The target is the actinorhodin polyketide synthase acyl carrier protein from Actinoplanes: MTTFTMEDLGAVLKDAAGAPETGAWNDDVLDLPFYELGYDSLALLEVSARIGRQFKIAIPDDAVVEMKTPRIAVEYINARITGA

The starting binder is a nanobody (VHH): QVQLVESGGGLVQAGGSLRLSCAASGSVFPLDFMGWYRQAPGKQREVVATSYLDRRDHYADSVKGRFTISRDNDKNTVDLQMNNLKPEDTADYYCRASDKIDDNQILRYWGQGTQVTVSS

The predicted pose of the binder on its target:
Amino acid sequence: MTTFTMEDLGAVLKDAAGAPETGAWNDDVLDLPFYELGYDSLALLEVSARIGRQFKIAIPDDAVVEMKTPRIAVEYINARITGA
Amino acid sequence: QVQLVESGGGLVQAGGSLRLSCAASGSVFPLDFMGWYRQAPGKQREVVATSYLDRRDHYADSVKGRFTISRDNDKNTVDLQMNNLKPEDTADYYCRASDKIDDNQILRYWGQGTQVTVSS
């Protein structure tokens, strides 16, 4: 049972691209688009590459384009970890 | 130039209701993201409710079940129905809208804010 969490995503984002522009990283921002949080496509590609290496999963670039919010990203990554 | 025009703020007693309204004047296209933020004295601005594309609406835990966001893409308006208001809902409420054209062009707008005061 492997669970990738909002907290895990926040840690990778902070390390790769810095803190969100809008303030706190919590469930209140789950459904905000990443661009509202100050993260661009380059940041998301870097974060996805790091997660892919750490969890040994493939995250194709076109999947990163569809990860428009933290909720979508967490759900996608968990699905890939569990074998989808 | 797009301007966000808020209305509906005011003074209300605890348990009462207010409806905030925000129109994005000057825009001919639906904006992808519209929502409401608030800022109480001495606190950081916080998310209240958001509407992004055709995805689920999002509510801060402190307002779930009491507030309802509604959006009209044809008019580029976003409303916030606030029921069962509490003194802790007292804040300046700001309309927010944004739209990502591409990585180099993100349209971002704030309203001037409307004051909501809930008396005990």
């Amino acid at each position: 049972m492997t669970t990738f969490t909002m907290e895990d995503l926040g840690a990778v984002l902070k390390d790769a691209a810095g803190a969100p522009e809008t303030g706190a990283w919590n469930d209140d921002v789950l459904d905000l688009p990443f661009y509202e949080l100050g993260y661009d496509s380059l940041a998301l590609l870097e974060v996805s590459a790091r997660i892919g290496r750490q969890f040994k999963i493939a995250i194709p670039d076109d999947a990163v384009v569809e990860m428009k919010t933290p909720r979508i990203a967490v759900e996608y990554i968990n699905a890939r970890i569990t074998g989808a | 130039q797009v301007q966000l025009v808020e209305s509906g703020g005011g003074l209300v007693q605890a348990g009462g209701s207010l409806r905030l309204s925000c129109a994005a004047s000057g825009s001919v296209f639906p904006l992808d993201f519209m929502g409401w933020y608030r800022q109480a004295p001495g606190k950081q601005r916080e998310v209240v409710a958001t509407s992004y594309l055709d995805r689920r609406d999002h509510y801060a835990d402190s307002v779930k079940g009491r507030f309802t966001i509604s959006r009209d893409n044809d008019k580029n308006t976003v409303d916030l129905q606030m029921n069962n208001l509490k003194p802790e809902d007292t804040a300046d409420y700001y309309c927010r809208a944004s739209d990502k054209i591409d990585d180099n062009q993100i349209l971002r707008y704030w309203g001037q804010g409307t004051q909501v005061t809930v008396s005990s």

The site spans the target's E21 to S41, where acidic residues such as E21 and E36 lie among the nonpolar surfaces of L32, P33 and Y35. Numbering runs sequentially along each chain, not by an antibody scheme. All structures and outcomes here come from computation, with no experimental test. Each variant adds binder mutations to the template, the best design so far.

## F33W/R56H

What happens with a larger ring in CDR1 and a histidine in CDR2?

Prediction: The calculation disfavors this variant. W33 covers the same target residues as F33: L32, P33 and E36. H56 escapes the arginine's likely repulsion by target R71 but gives up its packing against R71 and D31. Either mutation could be responsible.

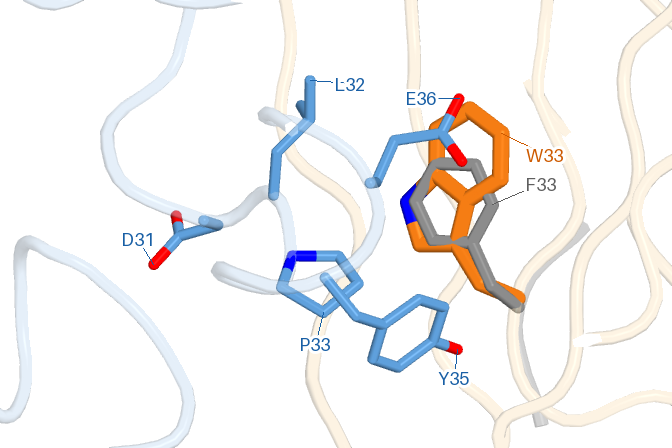
F33W beside target D31, L32, P33, Y35 and E36, with the old side chain gray, the new one orange and the target's residues blue. Only one of the repeated predictions is pictured each time, with dashes for its possible hydrogen bonds; a bond that most other predictions lack is treated as absent in the text.

## Y52P/D99R

How does a CDR2 proline fare alongside a charge reversal in CDR3?

Prediction: The calculation is essentially indifferent, and the template stays. Y52 lies against target P33, K68 and T69, whereas proline only grazes E36. Position 99 loses its faint touch on target Y35. The pose shifts, and new framework contacts with target E21, T22 and A24 may offset the losses.

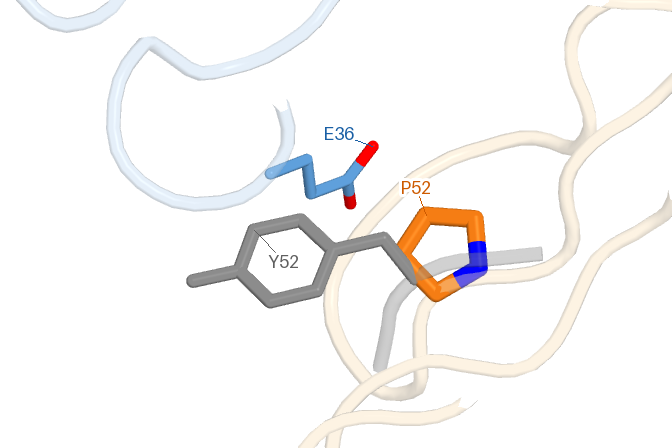
Y52P near target E36, with the old binder overlaid on the new pose.

## F33S/K100L

What follows from a small polar residue in CDR1 and an uncharged one in CDR3?

Prediction: This pair is favored and becomes the template. S33 trades the ring's packing for a hydrogen bond to target E36, while L100, like the lysine, rests on target Y35. The pose shifts, letting binder Y37 also bond to E36. Better pairing of that carboxylate may explain the gain, though neither mutation is isolated.

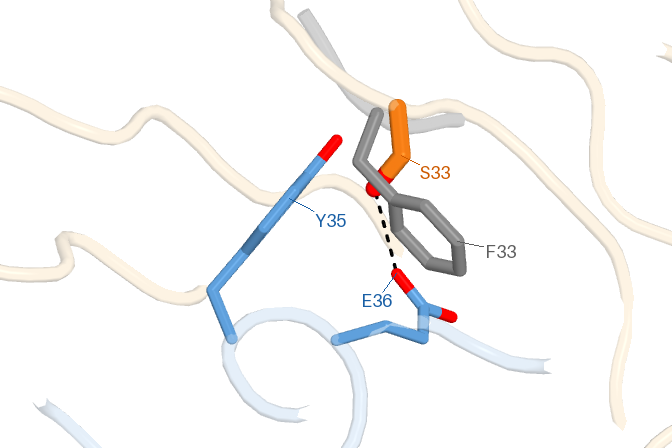
F33S with target Y35 and E36, the old binder overlaid on the new pose.

## R55G/N104T

What if CDR2 sheds an arginine and CDR3 takes a threonine?

Prediction: The calculation favors the variant, so both mutations carry forward. Glycine drops R55's contact with target P33, and T104 only brushes target D40 and S41, where asparagine hydrogen-bonded to S41. Binder R56 gains a bond to the backbone of target D31, but the contacts do not clearly explain the improvement.

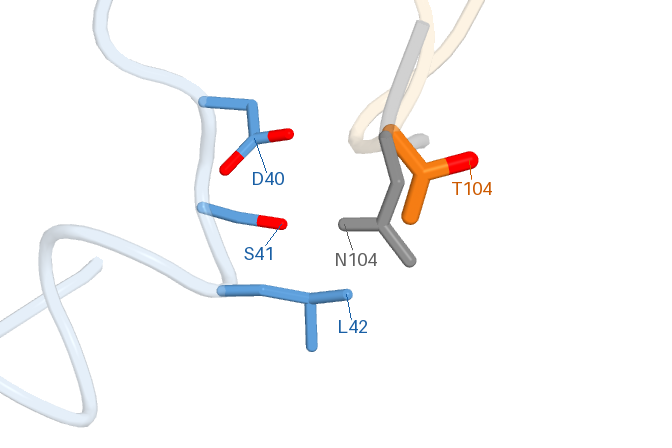
N104T beside target D40, S41 and L42.

## S33G/Y52V

How do smaller side chains fare in both CDR1 and CDR2?

Prediction: They are strongly disfavored. Glycine cannot make serine's hydrogen bond to target E36, and V52 sits on target D40 instead of P33. The binder adopts a different pose, suggesting that the lost contacts help to locate it.

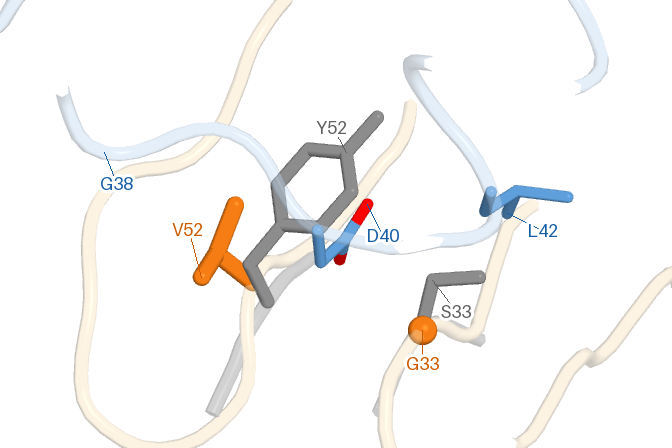
Y52V/S33G near target G38, D40 and L42, with the old binder overlaid on the new pose.

## D32L/R96Y

What comes of replacing charged residues in CDR1 and CDR3 with neutral ones?

Prediction: The calculation heavily disfavors this pair. In the template, binder D32 lies against target Y35, and R96 forms salt bridges with target E21 and E36. Tyrosine has no charge to pair with them, a plausible cause, but the variant has no reliable pose to inspect.

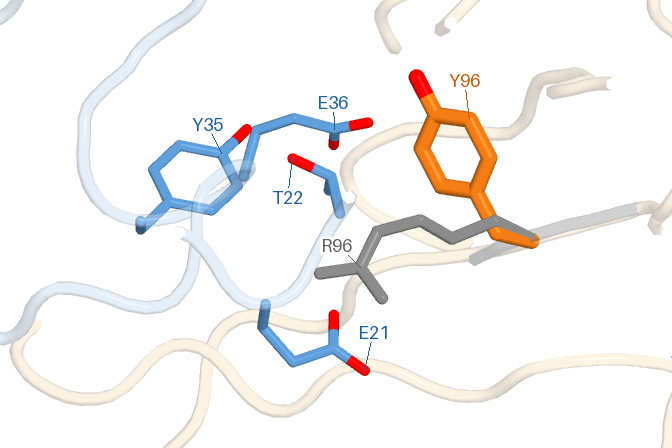
R96Y with target E21, T22, Y35 and E36, the variant overlaid on the earlier design's pose.

## L100M/I106Y

What do methionine and tyrosine do at these CDR3 positions?

Prediction: The calculation shows no real preference, leaving the template in place. M100 keeps leucine's contact with target Y35, and Y106 keeps isoleucine's with Y35 and D40 but not G38. Target E36 loses its bond to binder S33 and salt bridge to R96, gaining bonds to T50 and Y52 in apparent compensation.

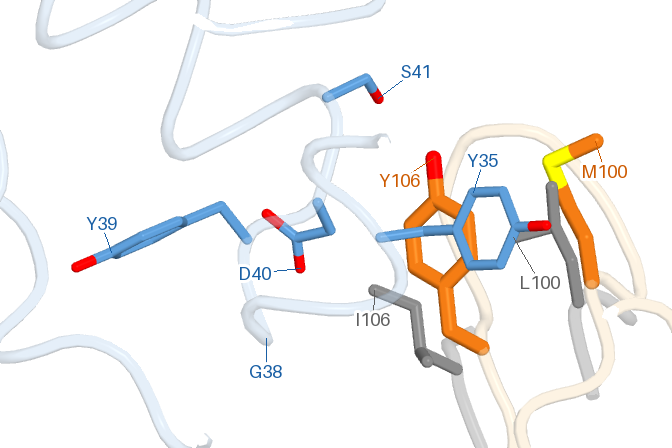
L100M/I106Y beside target Y35, G38, Y39, D40 and S41.

## Y52K/R108K

What is the effect of placing lysines in CDR2 and CDR3?

Prediction: The variant is disfavored by a wide margin. The template's Y52 rests on target P33, and its R108 on target E21. Lysine keeps the charge at 108 but puts a charge where a ring met proline, which may be the greater disruption. With no dependable pose, this remains uncertain.

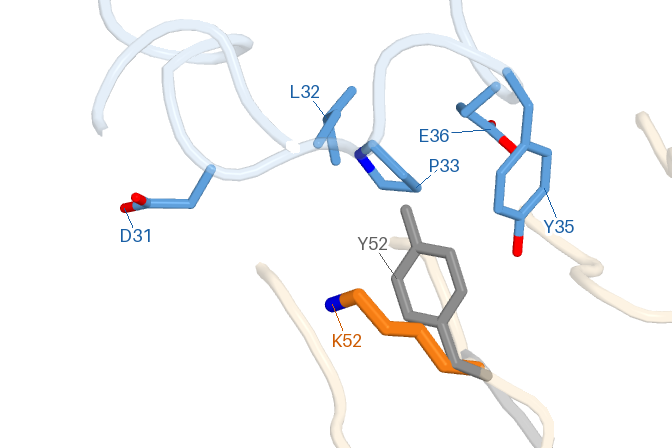
Y52K with target D31, L32, P33, Y35 and E36, the variant overlaid on the earlier design's pose.

## L31F/Y52F

How does phenylalanine fare in CDR1 and CDR2 together?

Prediction: Favored by the calculation, this becomes the new template. Without the hydroxyl, F52 extends its packing from target P33 to L32, a nonpolar patch suited to a plain ring. Binder position 31 makes no lasting contact before or after, so F52 is the likelier contributor, though an indirect effect of F31 is possible.

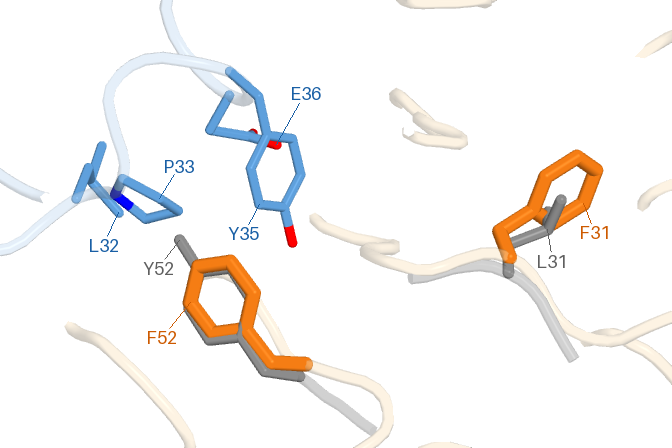
L31F/Y52F with target L32, P33, Y35 and E36.

## R96N/I106L

What results from an amide and a leucine in CDR3?

Prediction: The pair is disfavored. N96 scarcely reaches target E36 and loses both of arginine's salt bridges. L106 keeps target Y35 and adds E36 but leaves G38, Y39 and D40. Binder R108 forms a salt bridge to E36, apparently too little to compensate.

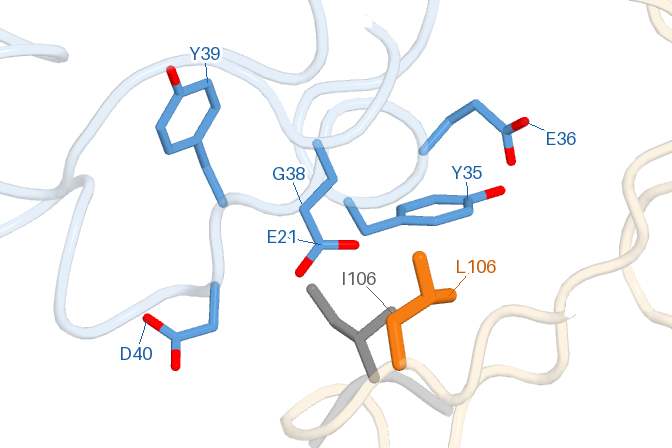
I106L with target E21, Y35, E36, G38, Y39 and D40.

## S33Y/F52Y

What do tyrosines in CDR1 and CDR2 do?

Prediction: The calculation prefers the template. Y33 replaces serine's hydrogen bond with packing on target Y35 and E36, while Y52 leaves target L32 and bonds to E36. Binder R96 loses its salt bridge to E36 and S98 its hydrogen bond, so the rings may be displacing better partners.

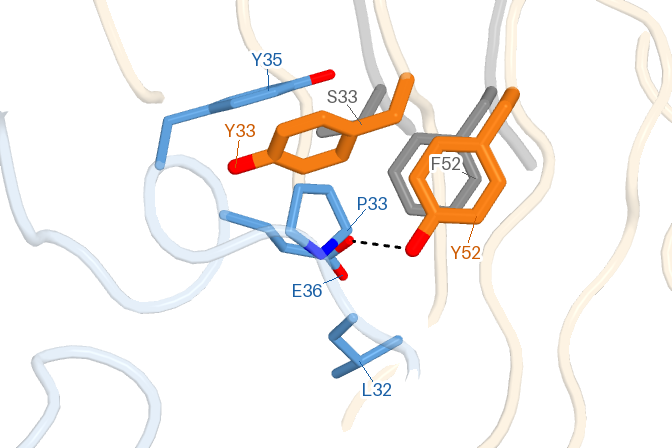
S33Y/F52Y beside target L32, P33, Y35 and E36.

## R96G/I106K

What happens when a positive charge moves along CDR3?

Prediction: This variant is disfavored too. G96 makes no stable contact, although K106 takes over the salt bridge to target E21 and binder R108 the one to E36. Lysine also abandons isoleucine's packing on target G38, Y39 and D40. Where the charge sits seems to matter as well as its presence.

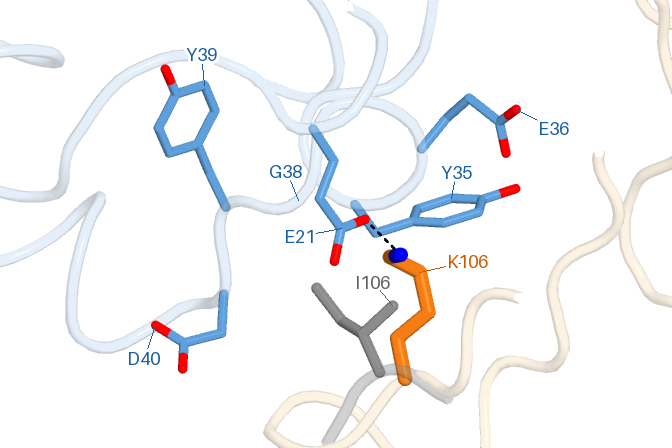
I106K with target E21, Y35, E36, G38, Y39 and D40.

## T50Y/R108N

How does a larger CDR2 residue combine with a shorter one in CDR3?

Prediction: The combination is sharply disfavored. T50 only skims target L32 and E36, whereas Y50 packs against and bonds to E36. N108 leaves target E21 for a backbone bond to Y35. Binder D103 also loses its backbone pairing with target S41, so the added bonds may come at the expense of CDR3's fit.

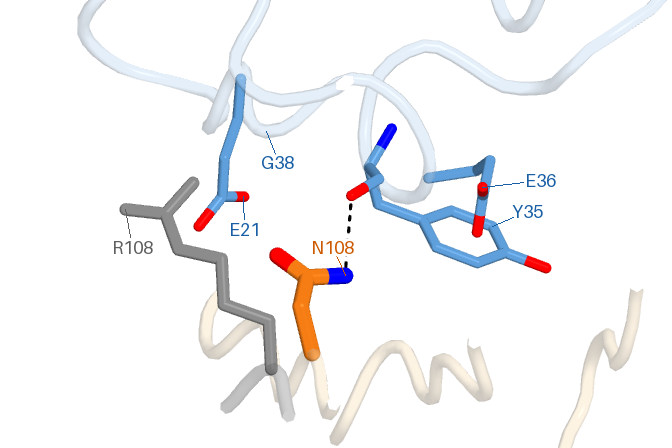
R108N near target E21, Y35, E36 and G38.

## R96L/S98G

What if two polar CDR3 residues become leucine and glycine?

Prediction: The calculation weighs heavily against them. L96 makes only glancing contact with target T22 and E36, and G98 lacks serine's hydrogen bond to E36. The target's acidic pair loses both R96 salt bridges, which a hydrocarbon side chain cannot replace.

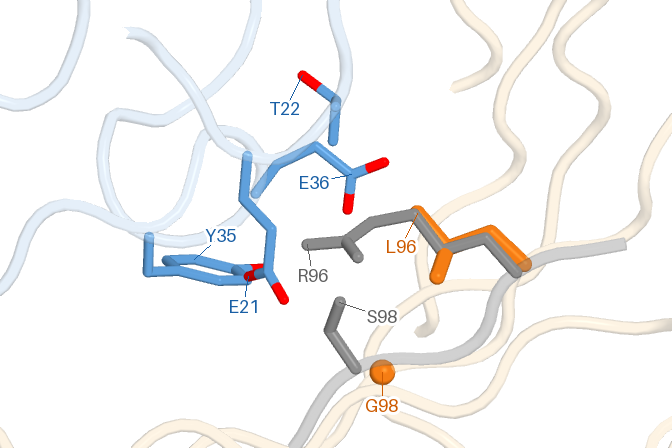
R96L/S98G with target E21, T22, Y35 and E36.

## T50S/R108F

What do serine in CDR2 and phenylalanine in CDR3 bring?

Prediction: The result is about level, and neither mutation is kept. S50 turns threonine's light touch into a hydrogen bond with target E36. F108 preserves arginine's packing on target E21 and adds G38, suggesting that a charge is not essential there.

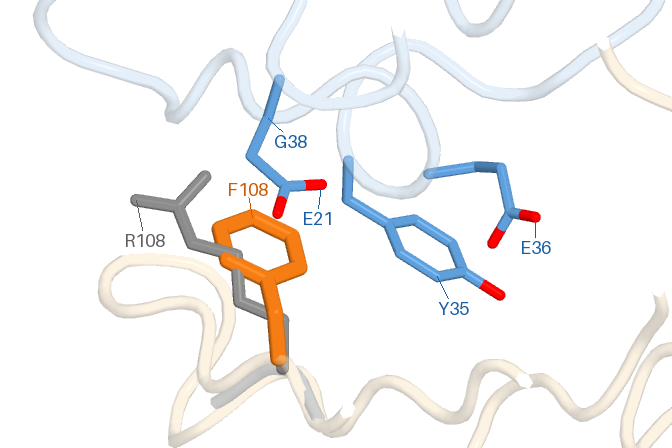
R108F beside target E21, Y35, E36 and G38.

## S33Y/R96S

How does a CDR1 tyrosine pair with a CDR3 serine?

Prediction: The calculation strongly disfavors it. Y33 packs against target P33 and E36 without serine's hydrogen bond, and S96 falls short of the target, losing arginine's salt bridges. Binder W110 also loses hold of target E21. R108 again pairs with E36, seemingly an inadequate substitute.

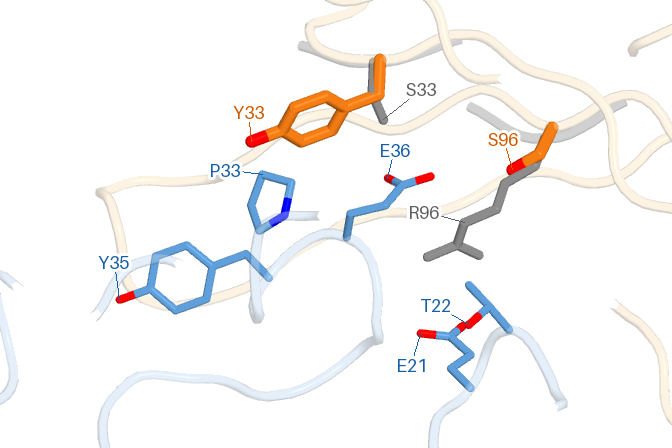
S33Y/R96S with target E21, T22, P33, Y35 and E36.

## F52Y/S98G

What follows from adding a hydroxyl in CDR2 and removing one in CDR3?

Prediction: The exchange is disfavored. Y52 bonds to target E36 but gives up L32, while G98 loses its bond to E36 and merely grazes target Y35. Binder R96 also loses its E36 salt bridge. The new hydroxyl does not appear to make up for these losses.

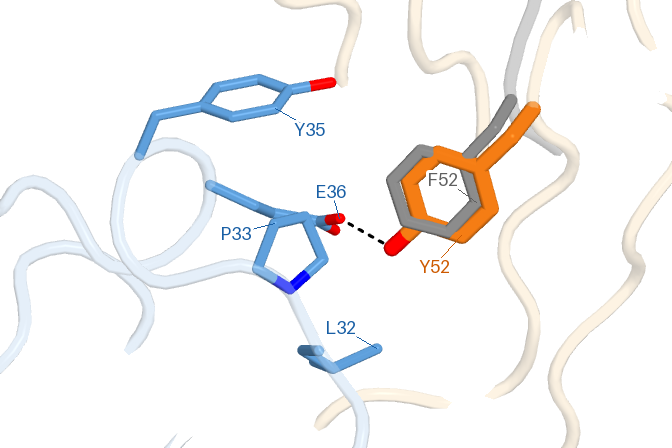
F52Y beside target L32, P33, Y35 and E36.

## R96Q/L100I

How do glutamine and isoleucine fare in CDR3?

Prediction: They are disfavored by a large margin. I100 packs against target Y35 as leucine does, but Q96 loses both salt bridges and hardly meets target E36. Binder S98 loses its bond to E36 as well. The missing charge is the more plausible cause.

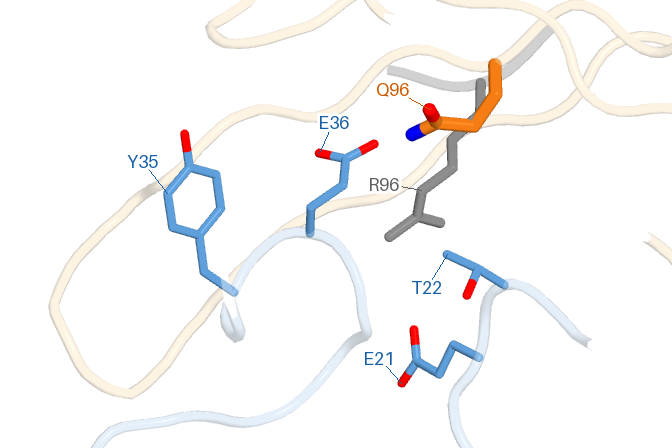
R96Q with target E21, T22, Y35 and E36.

## The resulting design

The best design carries L31F/F33S/Y52F/R55G/K100L/N104T. The calculation strongly favors it over the start and models its interface with confidence.

Its sequence is: QVQLVESGGGLVQAGGSLRLSCAASGSVFPFDSMGWYRQAPGKQREVVATSFLDGRDHYADSVKGRFTISRDNDKNTVDLQMNNLKPEDTADYYCRASDLIDDTQILRYWGQGTQVTVSS

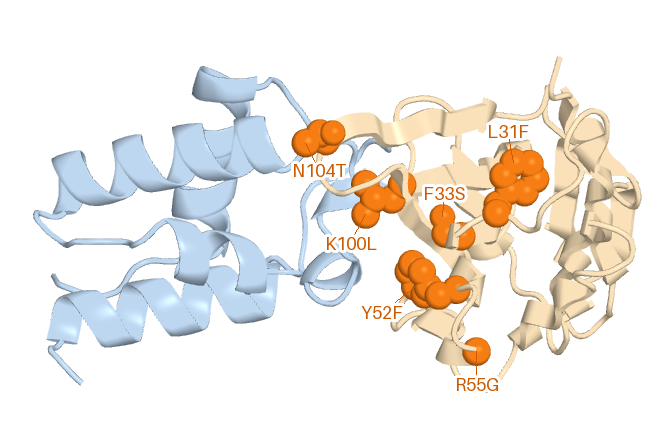
The final complex, with the target pale blue, the binder pale orange and side chains that differ from the start as orange spheres.

## What the target wants

The predictions favor arginine at binder position 96, bridging target E21 and E36. Every variant replacing it is disfavored, although each carries a second mutation. Around target E36 they favor small hydrogen-bond donors, S33 and S98, supported by framework Y37.

Nonpolar packing is favored nearby: binder F52 on target L32 and P33, and L100 and I106 on target Y35, with I106 extending to G38, Y39 and D40. Methionine at 100 and tyrosine at 106 are tolerated together, as are serine at 50 and phenylalanine at 108. Binder D103 holds target S41 through its backbone, while framework R45 and W110 engage target E21 and T22.

With the caution that all mutations come in pairs, the predictions argue against removing R96, putting glycine or a large ring at 33, putting glycine at 98, or placing valine or lysine at 52. Extra hydrogen bonds to target E36 bring no predicted benefit when they displace its existing partners.